# Mutating a nanobody against a PIN domain-containing protein

The starting design is a 117-residue nanobody, modelled against the helices and adjoining loops of a PIN domain-containing protein from the Patescibacteria group. Everything said here about structure and binding comes from computational prediction, without experimental measurement.

Target sequence: MKITLDSMLFIYLFEADERYLSQVNTLFERVEKGEDEAIISMITPLEVLSAPKLEGSAHLAAFENFFQKTPHLILVPVNWEVMQEAAKLRRKYQHLRTPDSIQIATALVGGSERFVTGDVGLSQLSPPPLPISQLEKN

Starting nanobody: EVQLVESGGGLVQPGGSLRLSCVGSGRVLLILAMGWYRQAPGQEPEFLARISLAGVIKYADSVKGRFTISRDLAKSTVYLQMDYLKPEDTAVYYCNALLVFQSEPAWGQGTQVTVSS

Numbering runs sequentially along each chain, without an antibody numbering scheme. The nanobody's CDR2 lies against target Phe14, Glu15 and Phe63 and forms salt bridges to target Glu18. CDR3 hydrogen-bonds to target Asn25 and rests its Phe101 among target Phe28, Glu29, Glu32, Phe66 and Thr70. CDR1 touches target Leu13 and Phe66, while framework Arg71 and Leu73 meet target His59.

Each step mutates the nanobody and is compared with the reference, the best design so far.

## Step 1: Ser52Asp

Ser52Asp in CDR2 is expected to reduce affinity sharply. The serine lies against target Glu15 and hydrogen-bonds to its backbone, whereas the aspartate variant cannot be placed reliably. Losing a hydroxyl donor and putting one acid beside another probably both hurt.

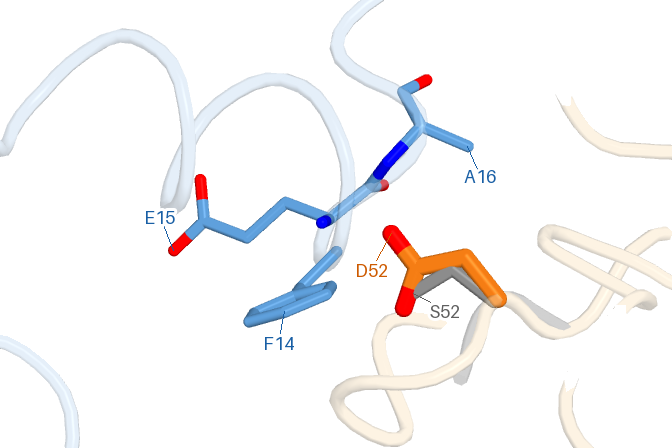
Ser52Asp laid onto the reference pose, with the old side chain gray, the new one orange and target Phe14, Glu15 and Ala16 blue. Throughout, dashed lines are the polar contacts of just the one model drawn; the description keeps to bonds found in a majority of the models.

## Step 2: Gln102Thr and Glu104Arg

Together, these CDR3 mutations outperform the starting design in silico. Position 102 keeps its backbone hydrogen bond to target Asn25, and position 104 makes no lasting contact either way. Binder Leu99 gains a backbone bond to Asn25, while binder Leu30 and Leu98 stop packing on target Phe66 and Leu21, respectively. The loop may have resettled, but neither mutation can be credited alone. Both enter the reference.

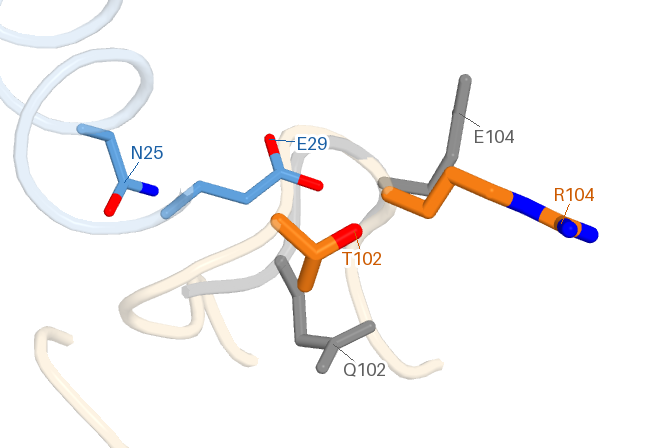
Gln102Thr and Glu104Arg, with target Asn25 and Glu29.

## Step 3: Leu98Lys

Leu98Lys in CDR3 underperforms in silico. Both side chains only graze target Leu21, and binder Lys58 loses its packing against target Glu18. A charge may be poorly suited to this hydrophobic neighbor.

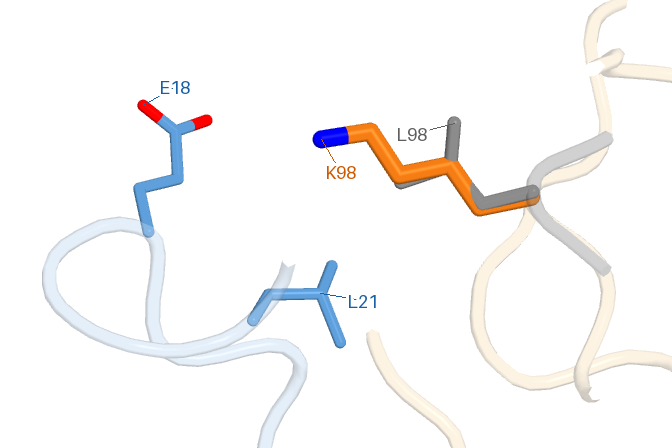
Leu98Lys, with target Glu18 and Leu21.

## Step 4: Met34Arg

A large loss of affinity is predicted for Met34Arg in CDR1. The methionine has no steady contact with the target, yet its replacement leaves no convincing complex. This position usually points into a nanobody's core, so a buried charge may disturb the fold.

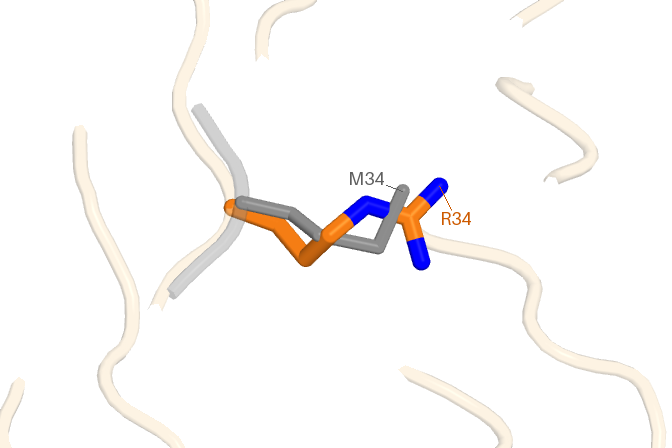
Met34Arg, with no target residue close enough to draw.

## Step 5: Arg50Lys

Arg50Lys in CDR2 is expected to reduce affinity. Both residues form a salt bridge with target Glu18, so the contacts do not explain the difference. Arginine's longer reach and broad guanidinium group may simply hold the carboxylate better.

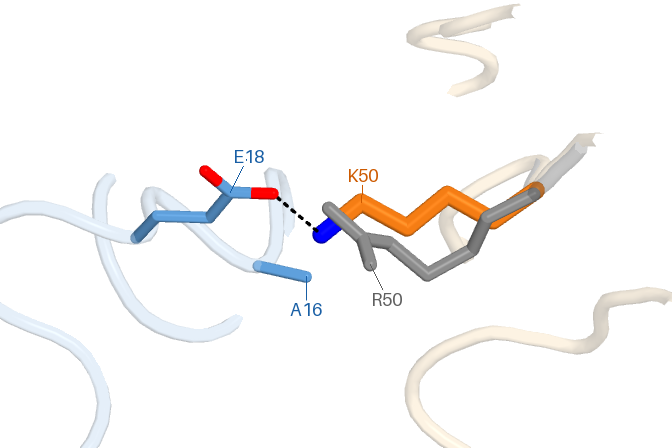
Arg50Lys, with target Ala16 and Glu18.

## Step 6: Leu53Pro

With Leu53Pro in CDR2, the design underperforms badly in silico. The leucine packs against target Phe63 and its backbone hydrogen-bonds to target His59; with proline, the binding mode becomes uncertain. Proline lacks an amide hydrogen and restricts the backbone, which could distort this turn.

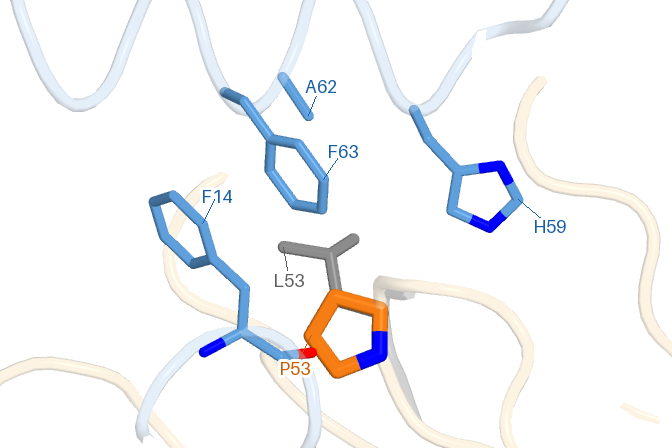
Leu53Pro, with target Phe14, His59, Ala62 and Phe63.

## Step 7: Leu98Arg

Leu98Arg is expected to reduce affinity substantially. Arginine, like leucine, just brushes target Leu21, so the contacts leave the size of the loss unexplained. As with lysine, the position seems to tolerate positive charge poorly.

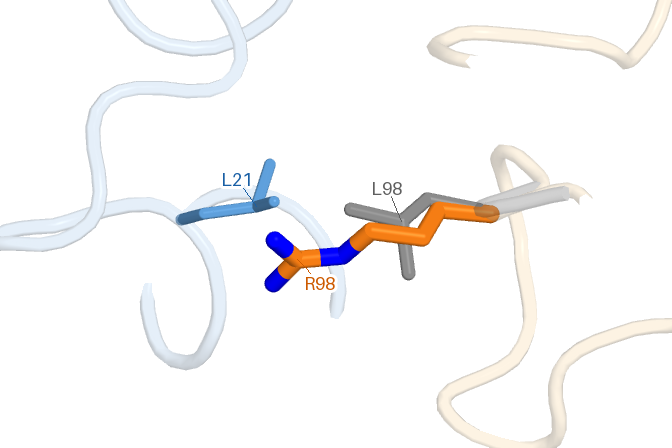
Leu98Arg, with target Leu21.

## Step 8: Ala54Glu

Predicted affinity falls steeply with Ala54Glu in CDR2. The alanine nestles against target Phe14 and Glu15, with a backbone-to-backbone hydrogen bond to Phe14. The glutamate variant finds no dependable pose, probably because it brings bulk and negative charge into a tight spot beside Glu15.

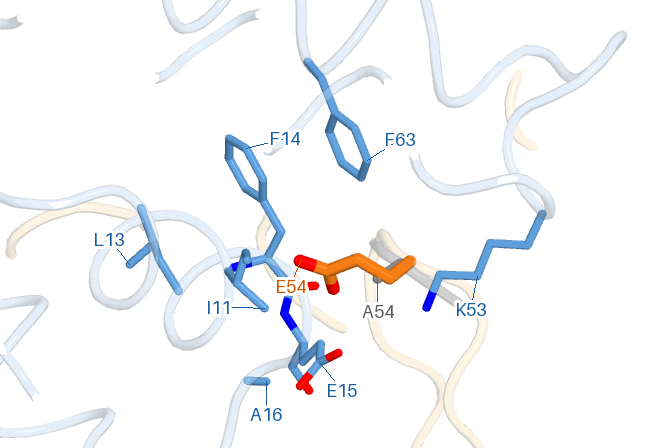
Ala54Glu laid onto the reference pose, with target residues including Phe14, Glu15, Lys53 and Phe63.

## Step 9: Leu29Glu

Leu29Glu in CDR1 is expected to enhance affinity. Neither residue stays in contact with the target, so any benefit is presumably indirect, perhaps through the loop's shape or solvation. The mutation joins the reference.

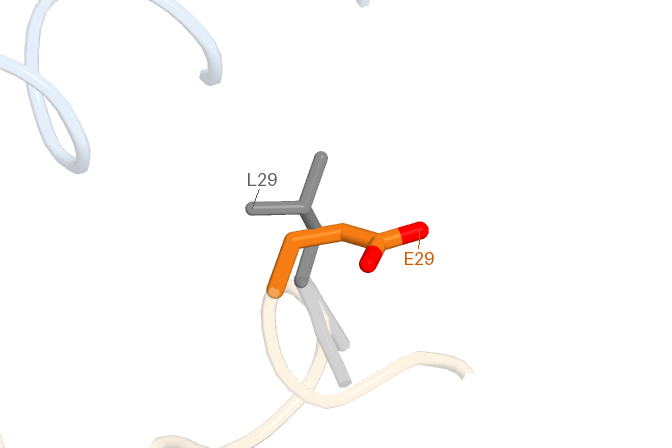
Leu29Glu, with no target residue close enough to draw.

## Step 10: Leu98Lys

On the updated reference, Leu98Lys again underperforms in silico. Contact with target Leu21 remains marginal, and this time binder Ala54 loses a backbone hydrogen bond to target Lys53. The outcome repeats while the lost contact differs, suggesting that the charge at position 98 matters more than either distant change.

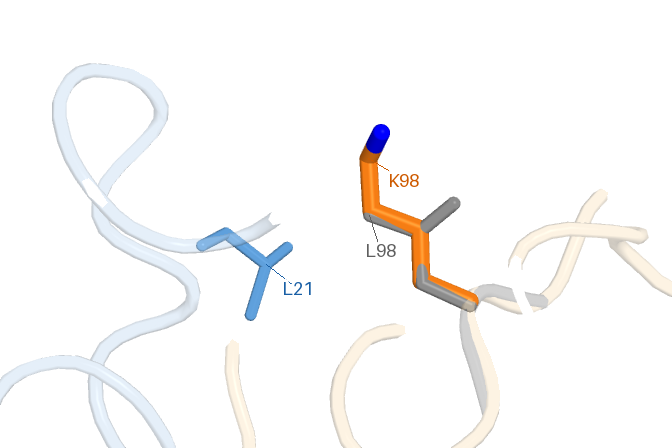
Leu98Lys, with target Leu21.

## Step 11: Thr102Glu

Thr102Glu in CDR3 is expected to reduce affinity. The backbone hydrogen bond to target Asn25 survives, which points to the side chain. Repulsion from nearby target Glu29 is a plausible cause.

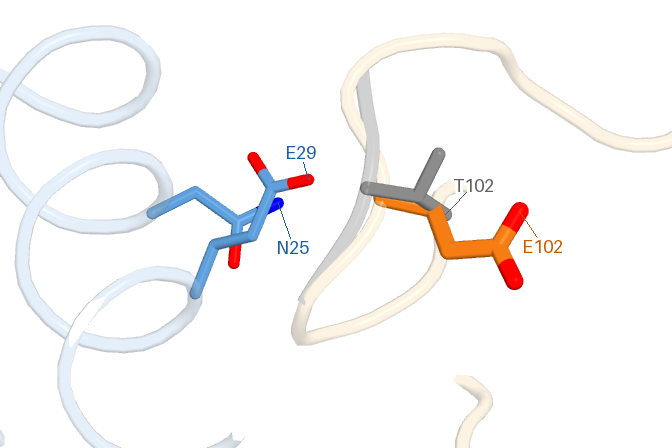
Thr102Glu, with target Asn25 and Glu29.

## Step 12: Leu53Ala

Leu53Ala underperforms the reference in silico. Here the leucine packs against target Ala62 and Phe63. Alanine keeps Phe63 and makes a backbone bond to target His59, but no longer reaches Ala62, and binder Ala54 loses its bond to target Lys53. A methyl group probably covers too little of this hydrophobic patch.

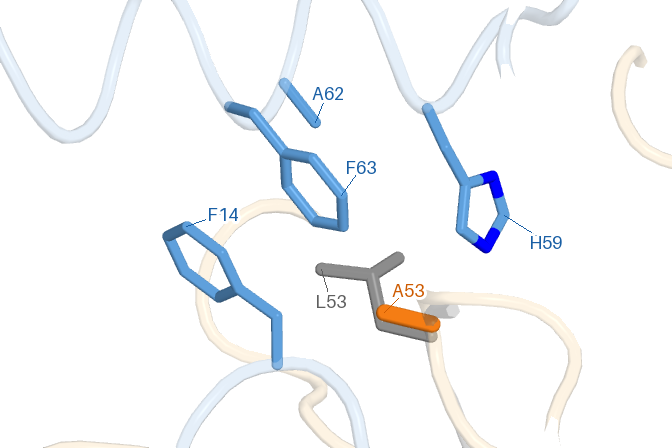
Leu53Ala, with target Phe14, His59, Ala62 and Phe63.

## Step 13: Ser52Thr and Ala54Met

This CDR2 pair is expected to reduce affinity greatly. Thr52 touches target Glu15 and Ala16 but lacks the serine's hydrogen bond. Met54 packs against target Phe14, Glu15, Lys53 and Phe63, but lacks the alanine's backbone bonds to Phe14 and Lys53.

Binder Leu53 gains a backbone bond to target His59, while binder Arg71 loses its own bond to His59 and binder Val56 leaves Glu15. The added bulk seems to displace the loop, though the two mutations' shares cannot be separated.

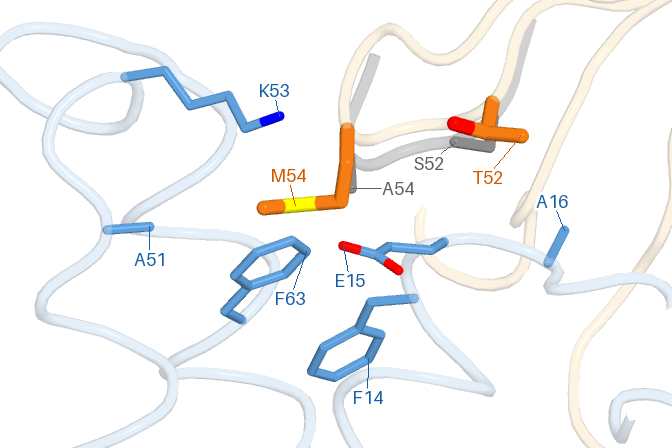
Ser52Thr and Ala54Met, with target residues including Phe14, Glu15, Ala16, Lys53 and Phe63.

## Step 14: Arg50Met

Lower affinity is predicted for Arg50Met. The salt bridge to target Glu18 disappears, methionine finds no lasting contact, and binder Lys58 stops packing against Glu18. Since lysine also fell short, arginine's charge and shape may both count.

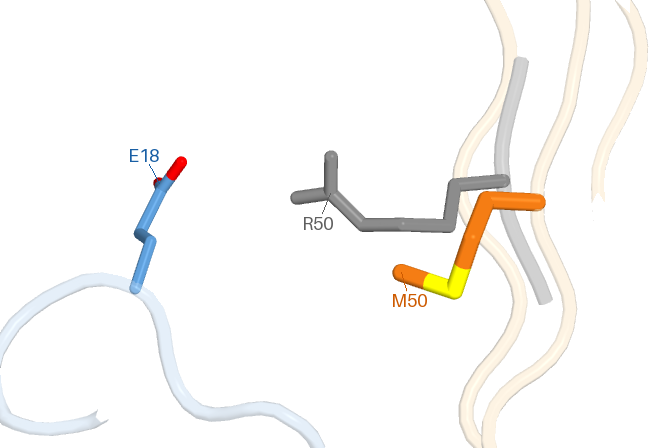
Arg50Met, with target Glu18.

## Step 15: Leu53Pro

Leu53Pro underperforms heavily in silico on this reference too. The leucine's packing against target Ala62 and Phe63 gives way to an ill-defined complex, again consistent with a turn that cannot accommodate proline.

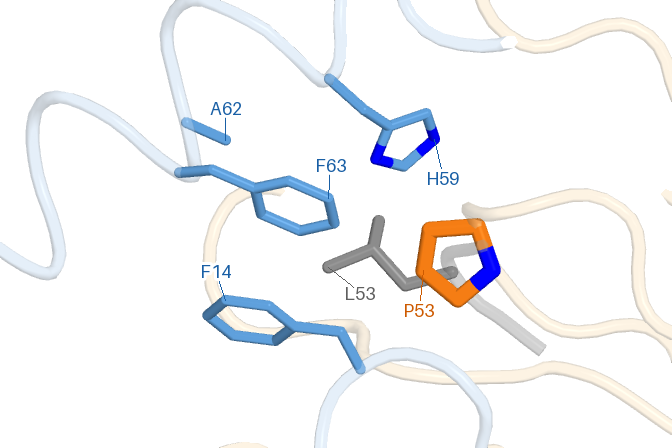
Leu53Pro, with target Phe14, His59, Ala62 and Phe63.

## Step 16: Leu32Phe and Leu53Asp

Combining Leu32Phe in CDR1 with Leu53Asp in CDR2 is expected to reduce affinity severely. Binder Leu32 ordinarily packs against target Leu13, and binder Leu53 against target Ala62 and Phe63, but the double mutant has no trustworthy pose. The ring could crowd Leu13, the carboxylate could be costly to bury, or both.

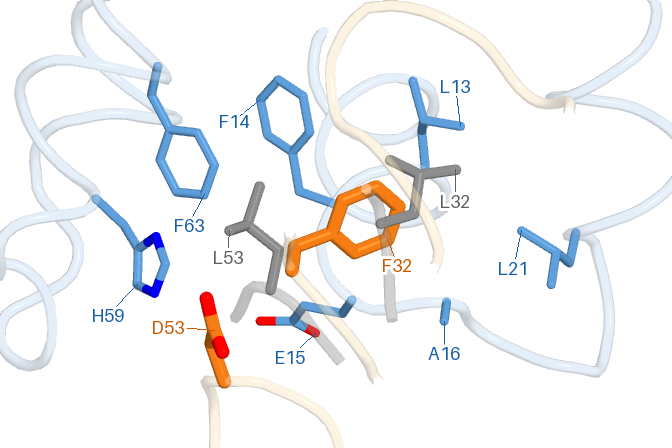
Leu32Phe and Leu53Asp, with target residues including Leu13, Phe14, His59 and Phe63.

## Step 17: Leu30Arg

Leu30Arg in CDR1 outperforms the reference by a wide margin in silico. The leucine no longer has a steady contact, whereas arginine forms a salt bridge with target Glu32. Binder Arg71 also trades its hydrogen bond to target His59 for a salt bridge with target Glu55. Binder Leu53 gains a backbone bond to His59, and binder Ala54 loses its bond to target Lys53.

Pairing charges on both flanks of the interface probably explains the gain. Arg30 is carried forward.

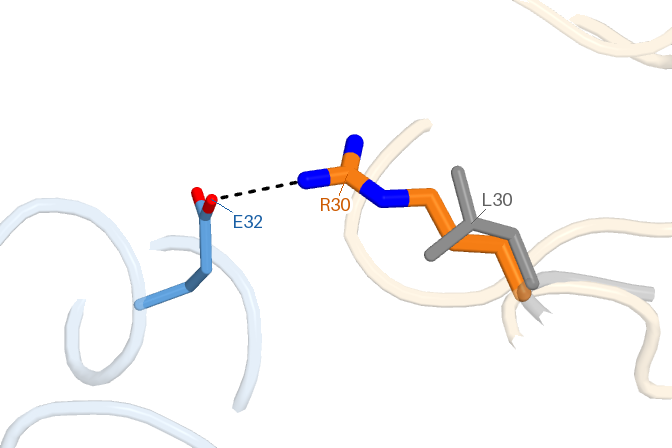
Leu30Arg, with target Glu32.

## Step 18: Arg30Tyr

Arg30Tyr is expected to reduce affinity markedly. Tyrosine scarcely reaches target Glu32, and both that salt bridge and the one from binder Arg71 to target Glu55 vanish, although binder Ala54 regains its bond to target Lys53. This supports the inference that positive charge, more than size, is what position 30 needs.

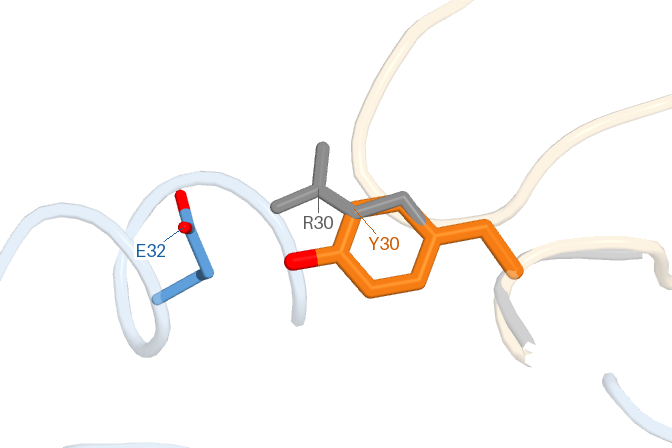
Arg30Tyr, with target Glu32.

## The resulting design

The best design is the reference from step 17, carrying Leu29Glu, Leu30Arg, Gln102Thr and Glu104Arg. It far outperforms the starting nanobody in silico, and its interface is predicted with confidence.

Final nanobody: EVQLVESGGGLVQPGGSLRLSCVGSGRVERILAMGWYRQAPGQEPEFLARISLAGVIKYADSVKGRFTISRDLAKSTVYLQMDYLKPEDTAVYYCNALLVFTSRPAWGQGTQVTVSS

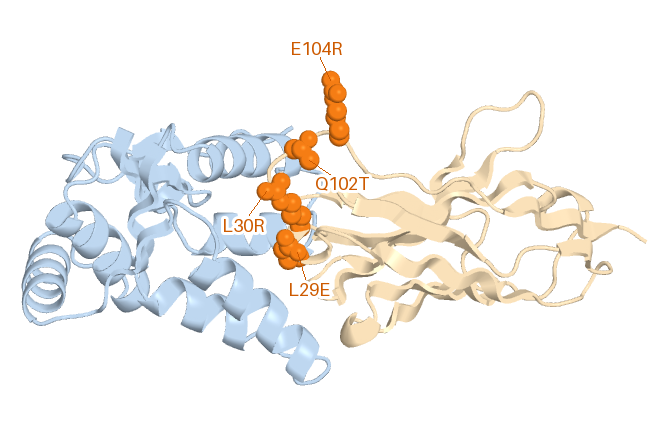
The final complex, with the target pale blue, the nanobody pale orange and side chains that differ from the start as orange spheres.

## What this target wants from a binder

The predictions favor positive charges facing the acidic rim of the site: binder Arg30 at target Glu32, Arg71 at Glu55 and Lys58 at Glu18. Arginine is also preferred to lysine or methionine at binder position 50, although its bridge to Glu18 is not a steady feature of the final model.

In CDR2, they favor small residues, Ser52 and Ala54, that let the loop hydrogen-bond to the backbone of target Phe14 and Glu15. Between them, binder Leu53 supplies hydrophobic bulk against target Phe14 and Phe63.

In CDR3, the backbone of Leu99, Phe101 and Thr102 holds target Asn25, and Phe101 lies against target Phe28 and Phe66. Binder Val100 and Leu32 cover target Leu13. Of these contacts, most were never tested by an isolated mutation.

The predictions argue against acids at binder positions 52, 54 and 102, proline or alanine at 53, and enlarging 52 and 54 together. They also disfavor arginine at 34 and positive charge at 98, which suggests that residues with little or no target contact can still matter.